# Nanobody loop replacements against RcsB

The starting design is a 122-residue nanobody (VHH) with no reliably predicted position on its target, the transcriptional regulatory protein RcsB of Escherichia coli. All structures and binding effects described here are computed, not measured.

Target sequence: MNNMNVIIADDHPIVLFGIRKSLEQIEWVNVVGEFEDSTALINNLPKLDAHVLITDLSMPGDKYGDGITLIKYIKRHFPSLSIIVLTMNNNPAILSAVLDLDIEGIVLKQGAPTDLPKALAALQKGKKFTPESVSRLLEKISAGGYGDKRLSPKESEVLRLFAEGFLVTEIAKKLNRSIKTISSQKKSAMMKLGVENDIALLNYLSSVTLSPADKD

Starting nanobody: QVQLQESGGGLVQPGGSLRLSCAASGFTFSYYDMSWVRQAPGEGREWVSYISAHTGSAYYARSVKGRFTIARDNVKNTLYLLMDSLKSDDTAVYYCARVKKFNPFNPQYDHWGQGTQVTVSS

Structure prediction before any mutation:
């Protein structure tokens, strides 16, 4: 009898409980592990016969981090493991960056009771899963230009300084440009990334941090 | 440069035994789940057996369960298929395949060996 063995990783126990309850109704799915941090997840992966990992992007874990860096580590060391990212974050730049990792699915937490069964059914058939709401959001970014891959060097420079905590006025002074020029460059970058406000921009910029633990 | 090379095929009488080997190189063998897949003349490819990289758990098609044994040696980077109680229906080319993504309902493979012929006839 064939079962799909699933691991769930999220630092919120109520989310783990809700996911497990949703999946236990599916006769061909077996939850074989639940983890609240990335260190416990990585240390136990070799001990489990897991086929699918459902993971949040944000988790504690000193050795392996979280976010995109964690996903890259898992893909290198567990290349046969299918990955579904479960996130509350509907930031288009983060969603685009996650999808560029060639994962098997993405699910928004607010839609998880409906969408997780659909995602697992798609994987059972060898297909990827992306919710329609995410697909439509990414189409809007494409219609407005090619996402973050189209940032100019000047725009990237402004965003780097913004991520370091500098105000637009301070960035203008550092780069010897007018405040109007810096504001325009920041606005242009935000449109290309599909982010609407500074909070969404900062969330994106924090999620692309490189992991120092990629040593073999 | 992923390379998979099968060996150990041949002609055998019904009820006989064979041991197939698959030498792997060009990748970290211990990270990858592996399968044996066979193709009889004029037919499509049929999954035979699967072995997990990390736990060593083995799975078999119903047609071969109890007669075939899959094993791996991660030190020698070699996959094995021990075939006992062979039947004429087992006549096929046997391929070693590297699993891209494990799916017990629809496995995906990204690299294949050239195959080794197994012929079961009286």
């Amino acid at each position: 009898m064939n079962n799909m063995n699933v691991i769930i990783a999220d630092d919120h126990p109520i989310v783990l409980f809700g996911i497990r309850k949703s999946l236990e109704q599916i006769e061909w799915v077996n939850v074989v592990g639940e983890f609240e941090d990335s260190t416990a997840l990585i240390n136990n992966l070799p001990k489990l016969d897991a086929h699918v990992l459902i993971t949040d992007l944000s988790m504690p874990g000193d050795k392996y981090g979280d976010g995109i860096t964690l996903i890259k580590y898992i893909k290198r060391h567990f290349p046969s493991l299918s990955i579904i990212v479960l996130t509350m974050n509907n930031n288009p730049a983060i969603l685009s960056a996650v999808l560029d990792l060639d994962i098997e699915g993405i699910v928004l937490k607010q839609g998880a009771p409906t969408d997780l069964p659909k995602a697992l059914a798609a994987l059972q058939k060898g297909k990827k899963f992306t919710p329609e709401s995410v697909s439509r959001l990414l189409e809007k970014i494409s219609a407005g230009g090619y996402g973050d891959k189209r940032l100019s060097p000047k725009e990237s420079e402004v965003l780097r300084l913004f991520a370091e905590g500098f105000l637009v006025t301070e960035i203008a002074k550092k780069l010897n440009r007018s405040i109007k020029t810096i504001s325009s460059q920041k606005k242009s970058a935000m449109m290309k990334l599909g982010v609407e406000n500074d909070i969404a921009l900062l969330n994106y910029l924090s999620s692309v941090t490189l992991s120092p633990a990629d040593k073999d | 440069q992923v390379q998979l090379q099968e060996s150990g095929g041949g002609l055998v009488q019904p009820g006989g035994s064979l041991r197939l080997s698959c030498a792997a190189s060009g990748f970290t063998f211990s990270y990858y789940d592996m399968s044996w897949v066979r193709q009889a003349p004029g037919e499509g490819r049929e999954w035979v057996s699967y072995i997990s990289a990390h736990t060593g758990s083995a799975y078999y098609a119903r047609s071969v369960k109890g007669r075939f044994t899959i094993a791996r040696d991660n030190v020698k980077n070699t996959l094995y298929l021990l075939m006992d109680s062979l039947k004429s229906d087992d006549t096929a080319v046997y391929y070693c395949a590297r699993v891209k993504k494990f799916n017990p309902f629809n496995p995906q493979y990204d690299h294949w060996g050239q195959g080794t012929q197994v012929t079961v006839s009286s």

Residues are numbered sequentially along each chain, not by an antibody scheme. Each variant is built on the best design so far and compared with it.

## Across the three CDR loops

The first variant combines p.Tyr31Asn in CDR1, p.Ser52Trp in CDR2 and p.Pro104Tyr in CDR3, at positions with no assignable target contacts. Predicted binding is down against the starting design. The variant's placement is also uncertain, so contacts cannot explain the drop.

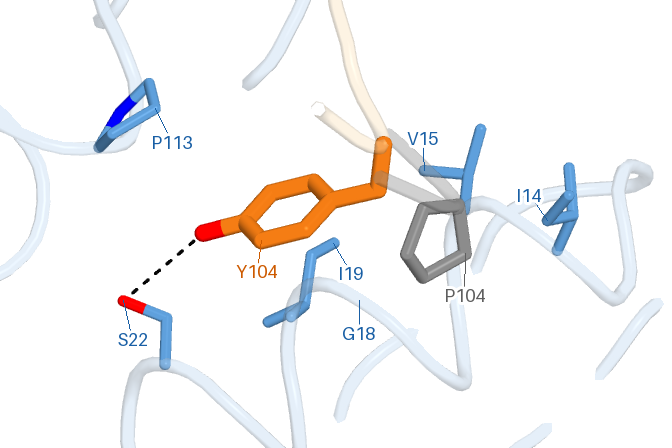
Binder p.Pro104Tyr near target Ile14, Val15 and Ile19, with the old binder laid onto the new pose, the old side chain gray, the new one orange and target residues blue. Here and below, any dashes link polar atoms that lie close in one sampled model; the description keeps to bonds found in a majority of the models.

Replacing three binder residues of unknown contacts through p.Asp33Ser (CDR1), p.His54Tyr (CDR2) and p.Lys101Arg (CDR3) yields a nanobody expected to grip less firmly. No dependable pose emerges to show why.

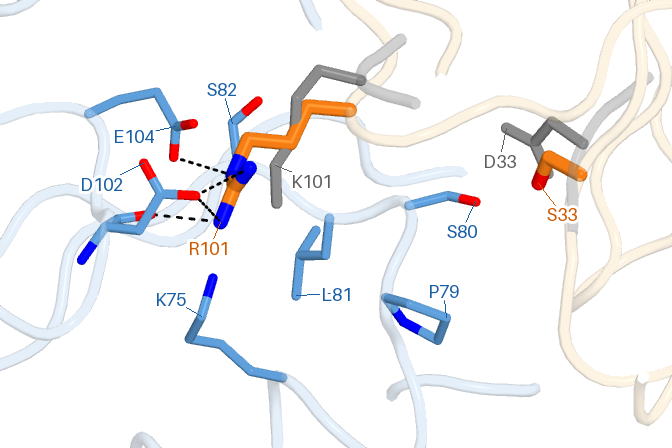
Binder p.Lys101Arg and p.Asp33Ser with target Ser80, Asp102 and Glu104.

Next, p.His54Tyr and p.Lys101Arg come with p.Tyr109Phe, which removes a hydroxyl from CDR3. The set is predicted to leave the nanobody binding less tightly, and its position stays unresolved.

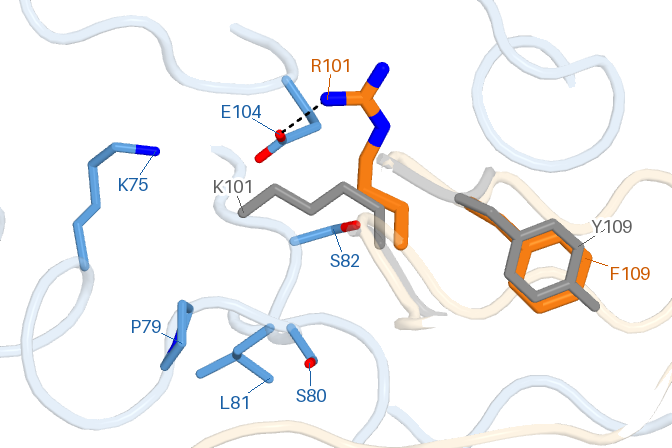
Binder p.Lys101Arg and p.Tyr109Phe with target Lys75, Ser80 and Glu104.

Within CDR3, p.Lys101His, p.Phe102Asp and p.Pro104Asn shift the charge toward negative and remove two nonpolar rings. They make the modelled design bind worse, again without a trustworthy pose.

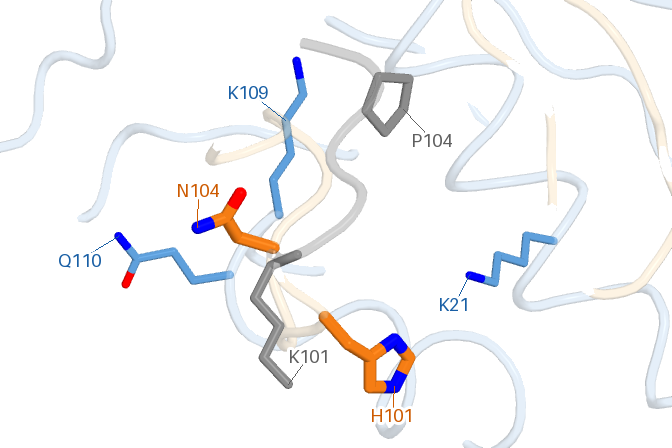
Binder p.Lys101His and p.Pro104Asn near target Lys21, Lys109 and Gln110, with the old binder laid onto the new pose.

On its own, p.Tyr31Met trades an aromatic ring for a flexible thioether chain. Due to this replacement, the predicted interaction is undermined. Neither design docks convincingly, so the structural cause is unknown.

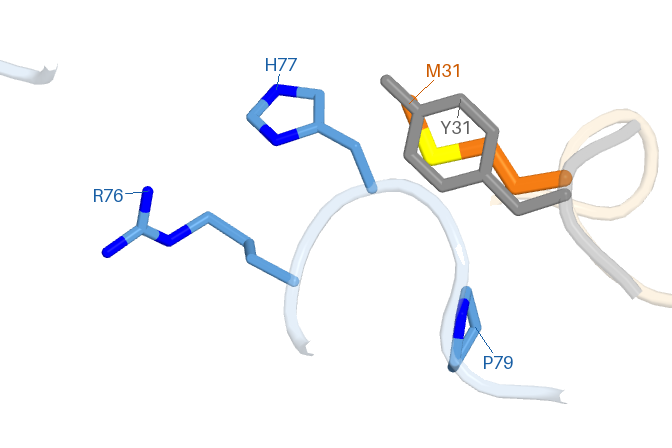
Binder p.Tyr31Met with target Arg76, His77 and Pro79.

The replacements p.Tyr32Ile, p.Lys100Trp and p.Asn103Tyr take a ring out of CDR1 and add two to CDR3. The computed outcome is a binder likely looser than the starting design, with no settled interface to interpret.

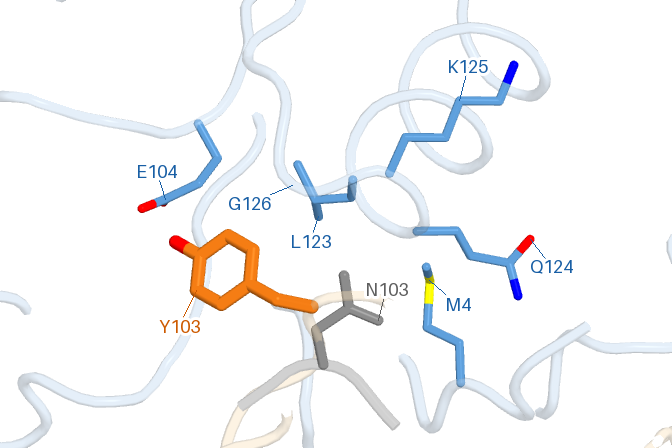
Binder p.Asn103Tyr with target Met4, Leu123 and Gln124.

Another variant of the unplaced starting design removes an acid with p.Asp33Ser and swaps two amines for guanidinium groups with p.Lys100Arg and p.Lys101Arg. Predicted binding is up, and this becomes the best design so far.

The nanobody now has a defined pose. Its Ser33 makes a backbone hydrogen bond to target Ser80, while its Arg100 and Arg101 form salt bridges with target Asp102 and Glu104, respectively. Charge pairing with these acids plausibly helps seat CDR3, though no single replacement can take the credit.

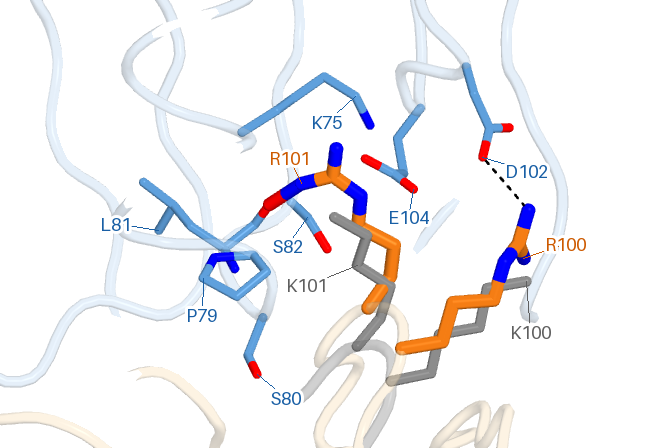
Binder p.Lys101Arg and p.Lys100Arg with target Ser80, Asp102 and Glu104.

## Around target Glu104, Pro79 and Asp49

Binder Arg101 lies against target Glu104 and pairs with its charge, and p.Arg101Tyr puts a neutral ring there. This yields a binder expected to grip far less firmly than the best design so far. The pose becomes uncertain. Since the replacement stands alone, it suggests that a positive side chain facing target Glu104 matters.

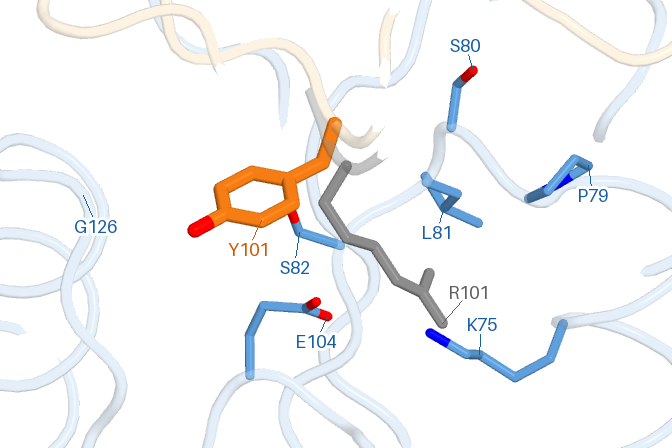
Binder p.Arg101Tyr with target Lys75, Ser80 and Glu104.

The next set is p.Tyr31Arg, p.Thr55Ser and p.Gly56Asp. Binder Tyr31 rests on target His77 and Pro79, binder Thr55 meets target Lys47, Leu48 and Asp49, and binder Gly56 has no consistent partner. The set probably leaves the modelled nanobody binding less tightly. Its placement is no longer reliable, perhaps because the ring and the threonine methyl supply useful packing.

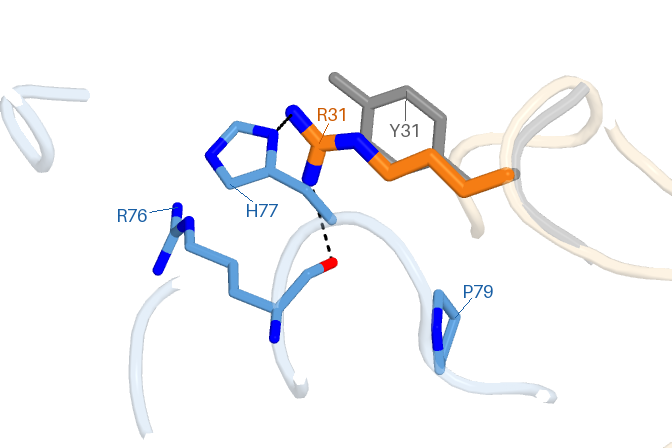
Binder p.Tyr31Arg with target Arg76, His77 and Pro79.

Here p.Tyr31Arg accompanies p.Ser33Asp and p.His54Gly. Beforehand, the tyrosine touches target His77 and Pro79, the serine bonds to target Ser80, and the histidine sits against target Pro46 and Phe78. The changes make the design bind far worse in the prediction, and no clear pose survives. Lost ring packing and the restored acid are both possible causes.

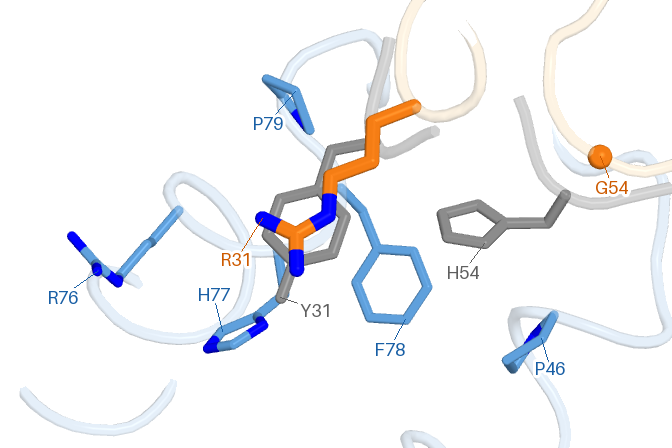
Binder p.Tyr31Arg and p.His54Gly with target Pro46, His77, Phe78 and Pro79.

The replacements p.Tyr31Glu, p.His54Tyr and p.Thr55Ser alter residues that together cover two target stretches, Pro46 to Asp49 and His77 to Pro79. With them, the computed interaction is severely undermined. The new contacts are unresolved, but a carboxylate may be a poor partner for the nonpolar ring of target Pro79.

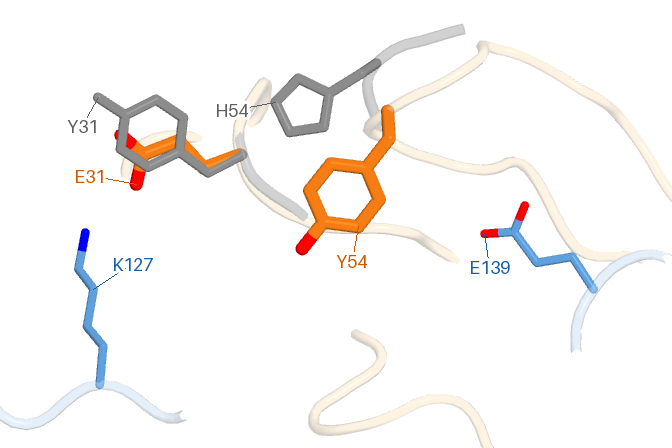
Binder p.Tyr31Glu and p.His54Tyr near target Lys127 and Glu139, with the old binder laid onto the new pose.

## CDR3, target Ser80 and their neighbours

A further variant carries p.Ser57Tyr, p.Val99Ser and p.Arg100Lys. Binder Ser57 touches target Asp49, binder Val99 lies against target Ser80 and makes a backbone hydrogen bond to it, and binder Arg100 pairs with target Asp102. The predicted outcome is a binder likely much looser than the best design so far. Without a dependable pose, added bulk, lost valine packing and altered charge pairing cannot be told apart as causes.

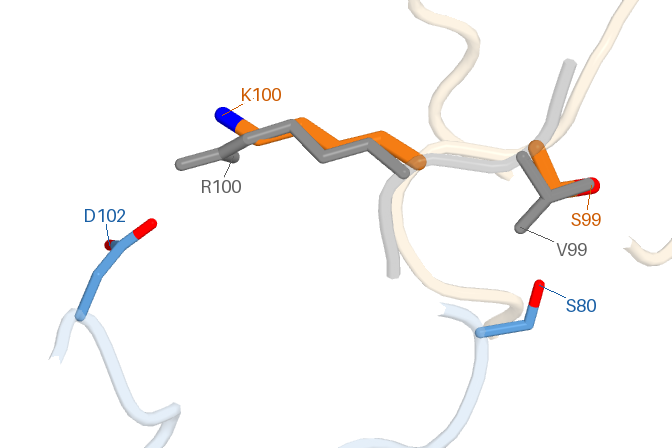
Binder p.Arg100Lys and p.Val99Ser with target Ser80 and Asp102.

Next, p.Arg100Lys comes with p.Thr55Asn and p.Asn103Thr. Besides the arginine's salt bridge, this involves the threonine's contact with target Lys47 to Asp49, and the asparagine, which bonds to the backbone of target Leu123 and touches target Gln124. Modelled binding is down, and the docking is uncertain. The shorter threonine at binder position 103 may fail to reach the target backbone.

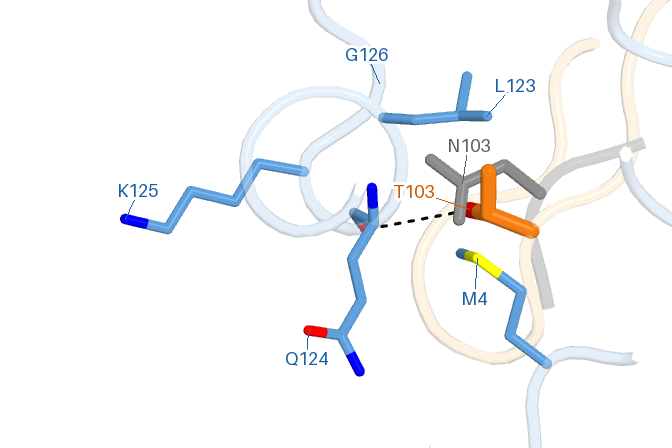
Binder p.Asn103Thr with target Leu123, Gln124 and Lys125.

The following variant combines p.Tyr31Leu, p.Arg101Lys and p.Phe102Tyr. Binder Tyr31 rests on target His77 and Pro79, and binder Arg101 pairs with target Glu104. Binder Phe102 touches target Met1 and His51 and shares a backbone-to-backbone hydrogen bond with target Ser80. The set yields a binder predicted to grip far more firmly, and all three replacements are carried forward.

Binder Leu31 keeps the tyrosine's partners, suggesting that an aliphatic surface suffices there. Binder Lys101 retains the salt bridge, touches target Ser80 and bonds to the backbone of target Pro79 and Leu81, despite the nearby positive charge of target Lys75. Its compact amine may fit among backbone carbonyls better than guanidinium does. Binder Tyr102 keeps the backbone bond and lies against target His51, Ser80 and Leu81.

Elsewhere, binder Ser52 and Thr55 gain hydrogen bonds to target Asp49, and binder Pro104 reaches target His51. Binder Ser33 loses its bond to target Ser80, and binder Ser57 and Tyr59 stop packing against target Asp49. The gain may reflect this wider resettling and belongs to the set as a whole.

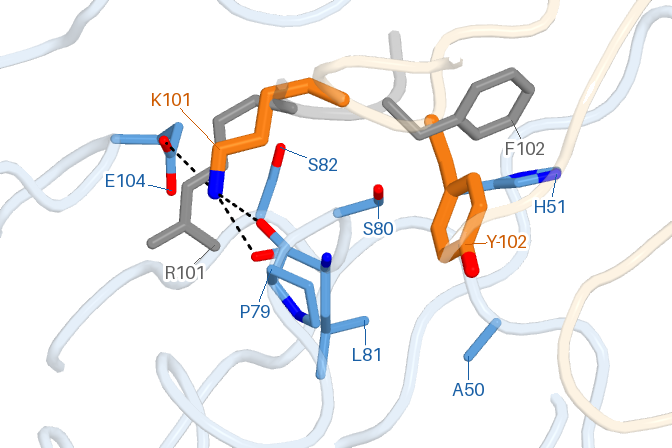
Binder p.Arg101Lys and p.Phe102Tyr with target His51, Pro79, Ser80, Leu81 and Glu104.

On that background, p.Leu31Arg, p.His54Tyr and p.Lys101Arg replace the leucine on target His77 and Pro79, the histidine on target Pro46 and Phe78, and the lysine linking target Glu104 with the loop backbone. They are predicted to make the nanobody bind far worse.

Binder Arg31 touches only target Pro79. Binder Tyr54 keeps target Phe78 and gives up Pro46 for packing and a hydrogen bond at target Ser80. Binder Arg101 holds the salt bridge but lacks the lysine's bonds to the backbone. Binder Ser33, Ser57 and Tyr59 pick up contacts, while binder Ser52 and Thr55 lose their bonds to target Asp49. The losses apparently outweigh the gains.

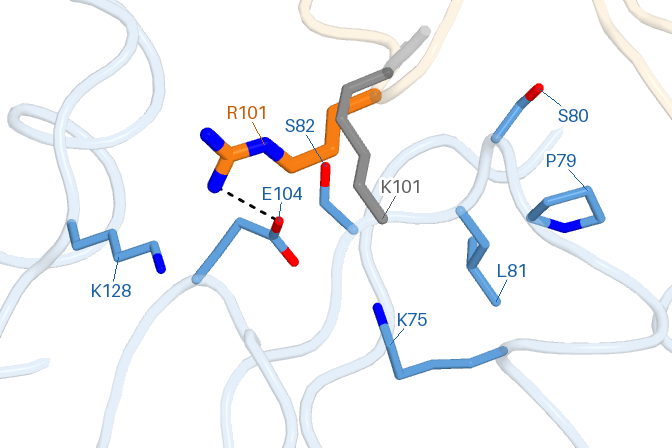
Binder p.Lys101Arg with target Pro79, Ser80, Leu81 and Glu104.

The replacement p.Arg100Lys is also tried alone. In the best design so far, binder Arg100 engages the target only through a backbone hydrogen bond to Ser80. The change makes the modelled design bind better, and it is kept. Lysine preserves that bond, and binder Tyr59 loses a hydrogen bond to target Asp49, so the contacts do not explain the improvement.

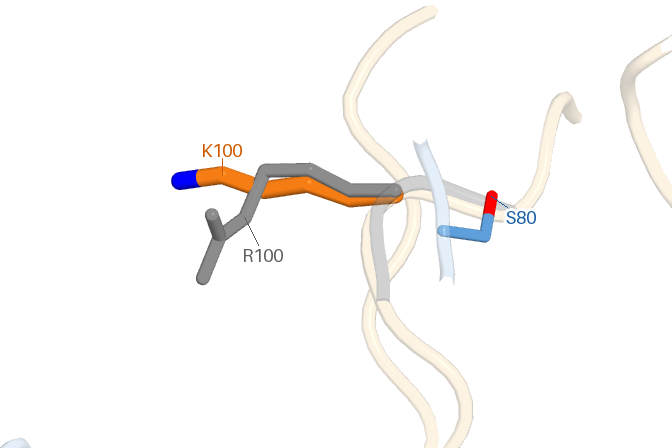
Binder p.Arg100Lys with target Ser80.

## The whole interface

This last variant is the best overall, with a well-defined modelled interface and predicted binding far better than the starting design's.

Final nanobody: QVQLQESGGGLVQPGGSLRLSCAASGFTFSLYSMSWVRQAPGEGREWVSYISAHTGSAYYARSVKGRFTIARDNVKNTLYLLMDSLKSDDTAVYYCARVKKYNPFNPQYDHWGQGTQVTVSS

Its net replacements are p.Tyr31Leu, p.Asp33Ser and p.Phe102Tyr, since binder positions 100 and 101 have both returned to lysine.

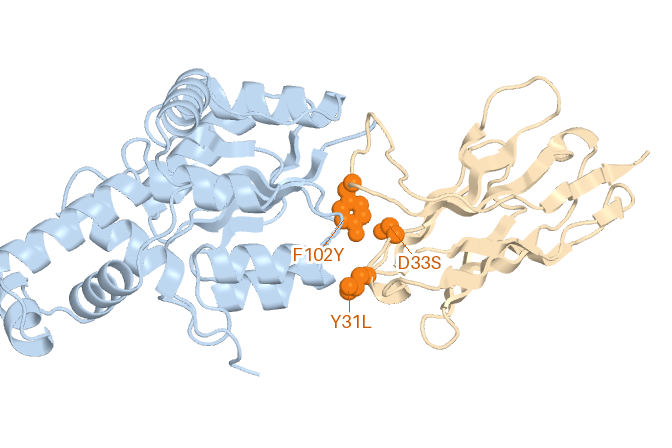
The final complex, with the target pale blue, the binder pale orange and the side chains that differ from the start as orange spheres.

The predictions favor a binder that holds the target's Pro79 to Leu81 loop with CDR3. Binder Val99, Lys100 and Tyr102 make backbone hydrogen bonds to target Ser80, while binder Lys101 bonds to the loop and pairs with target Glu104. Single replacements support a positive residue over tyrosine at position 101 and, in the final setting, lysine over arginine at 100. An aromatic ring at 102 covers target His51. Further along, binder Asn103 and Asn106 offer amides to the target backbone from Leu123 to Lys125, and the rings of binder Pro104 and Phe105 cover the target's N-terminal residues, with Phe105 also reaching target Trp28.

In the other loops, the favored design has leucine at 31 against target His77 and Pro79, a small neutral residue at 33, histidine at 54 against target Pro46 and Phe78, and small hydroxyl residues at 52, 55 and 57 around target Asp49. The predictions argue against charged residues at binder position 31 and tyrosine or glycine at 54, although these appear only alongside other replacements. Nonpolar character alone may not be enough at 31, where methionine fares worse than tyrosine in the starting design.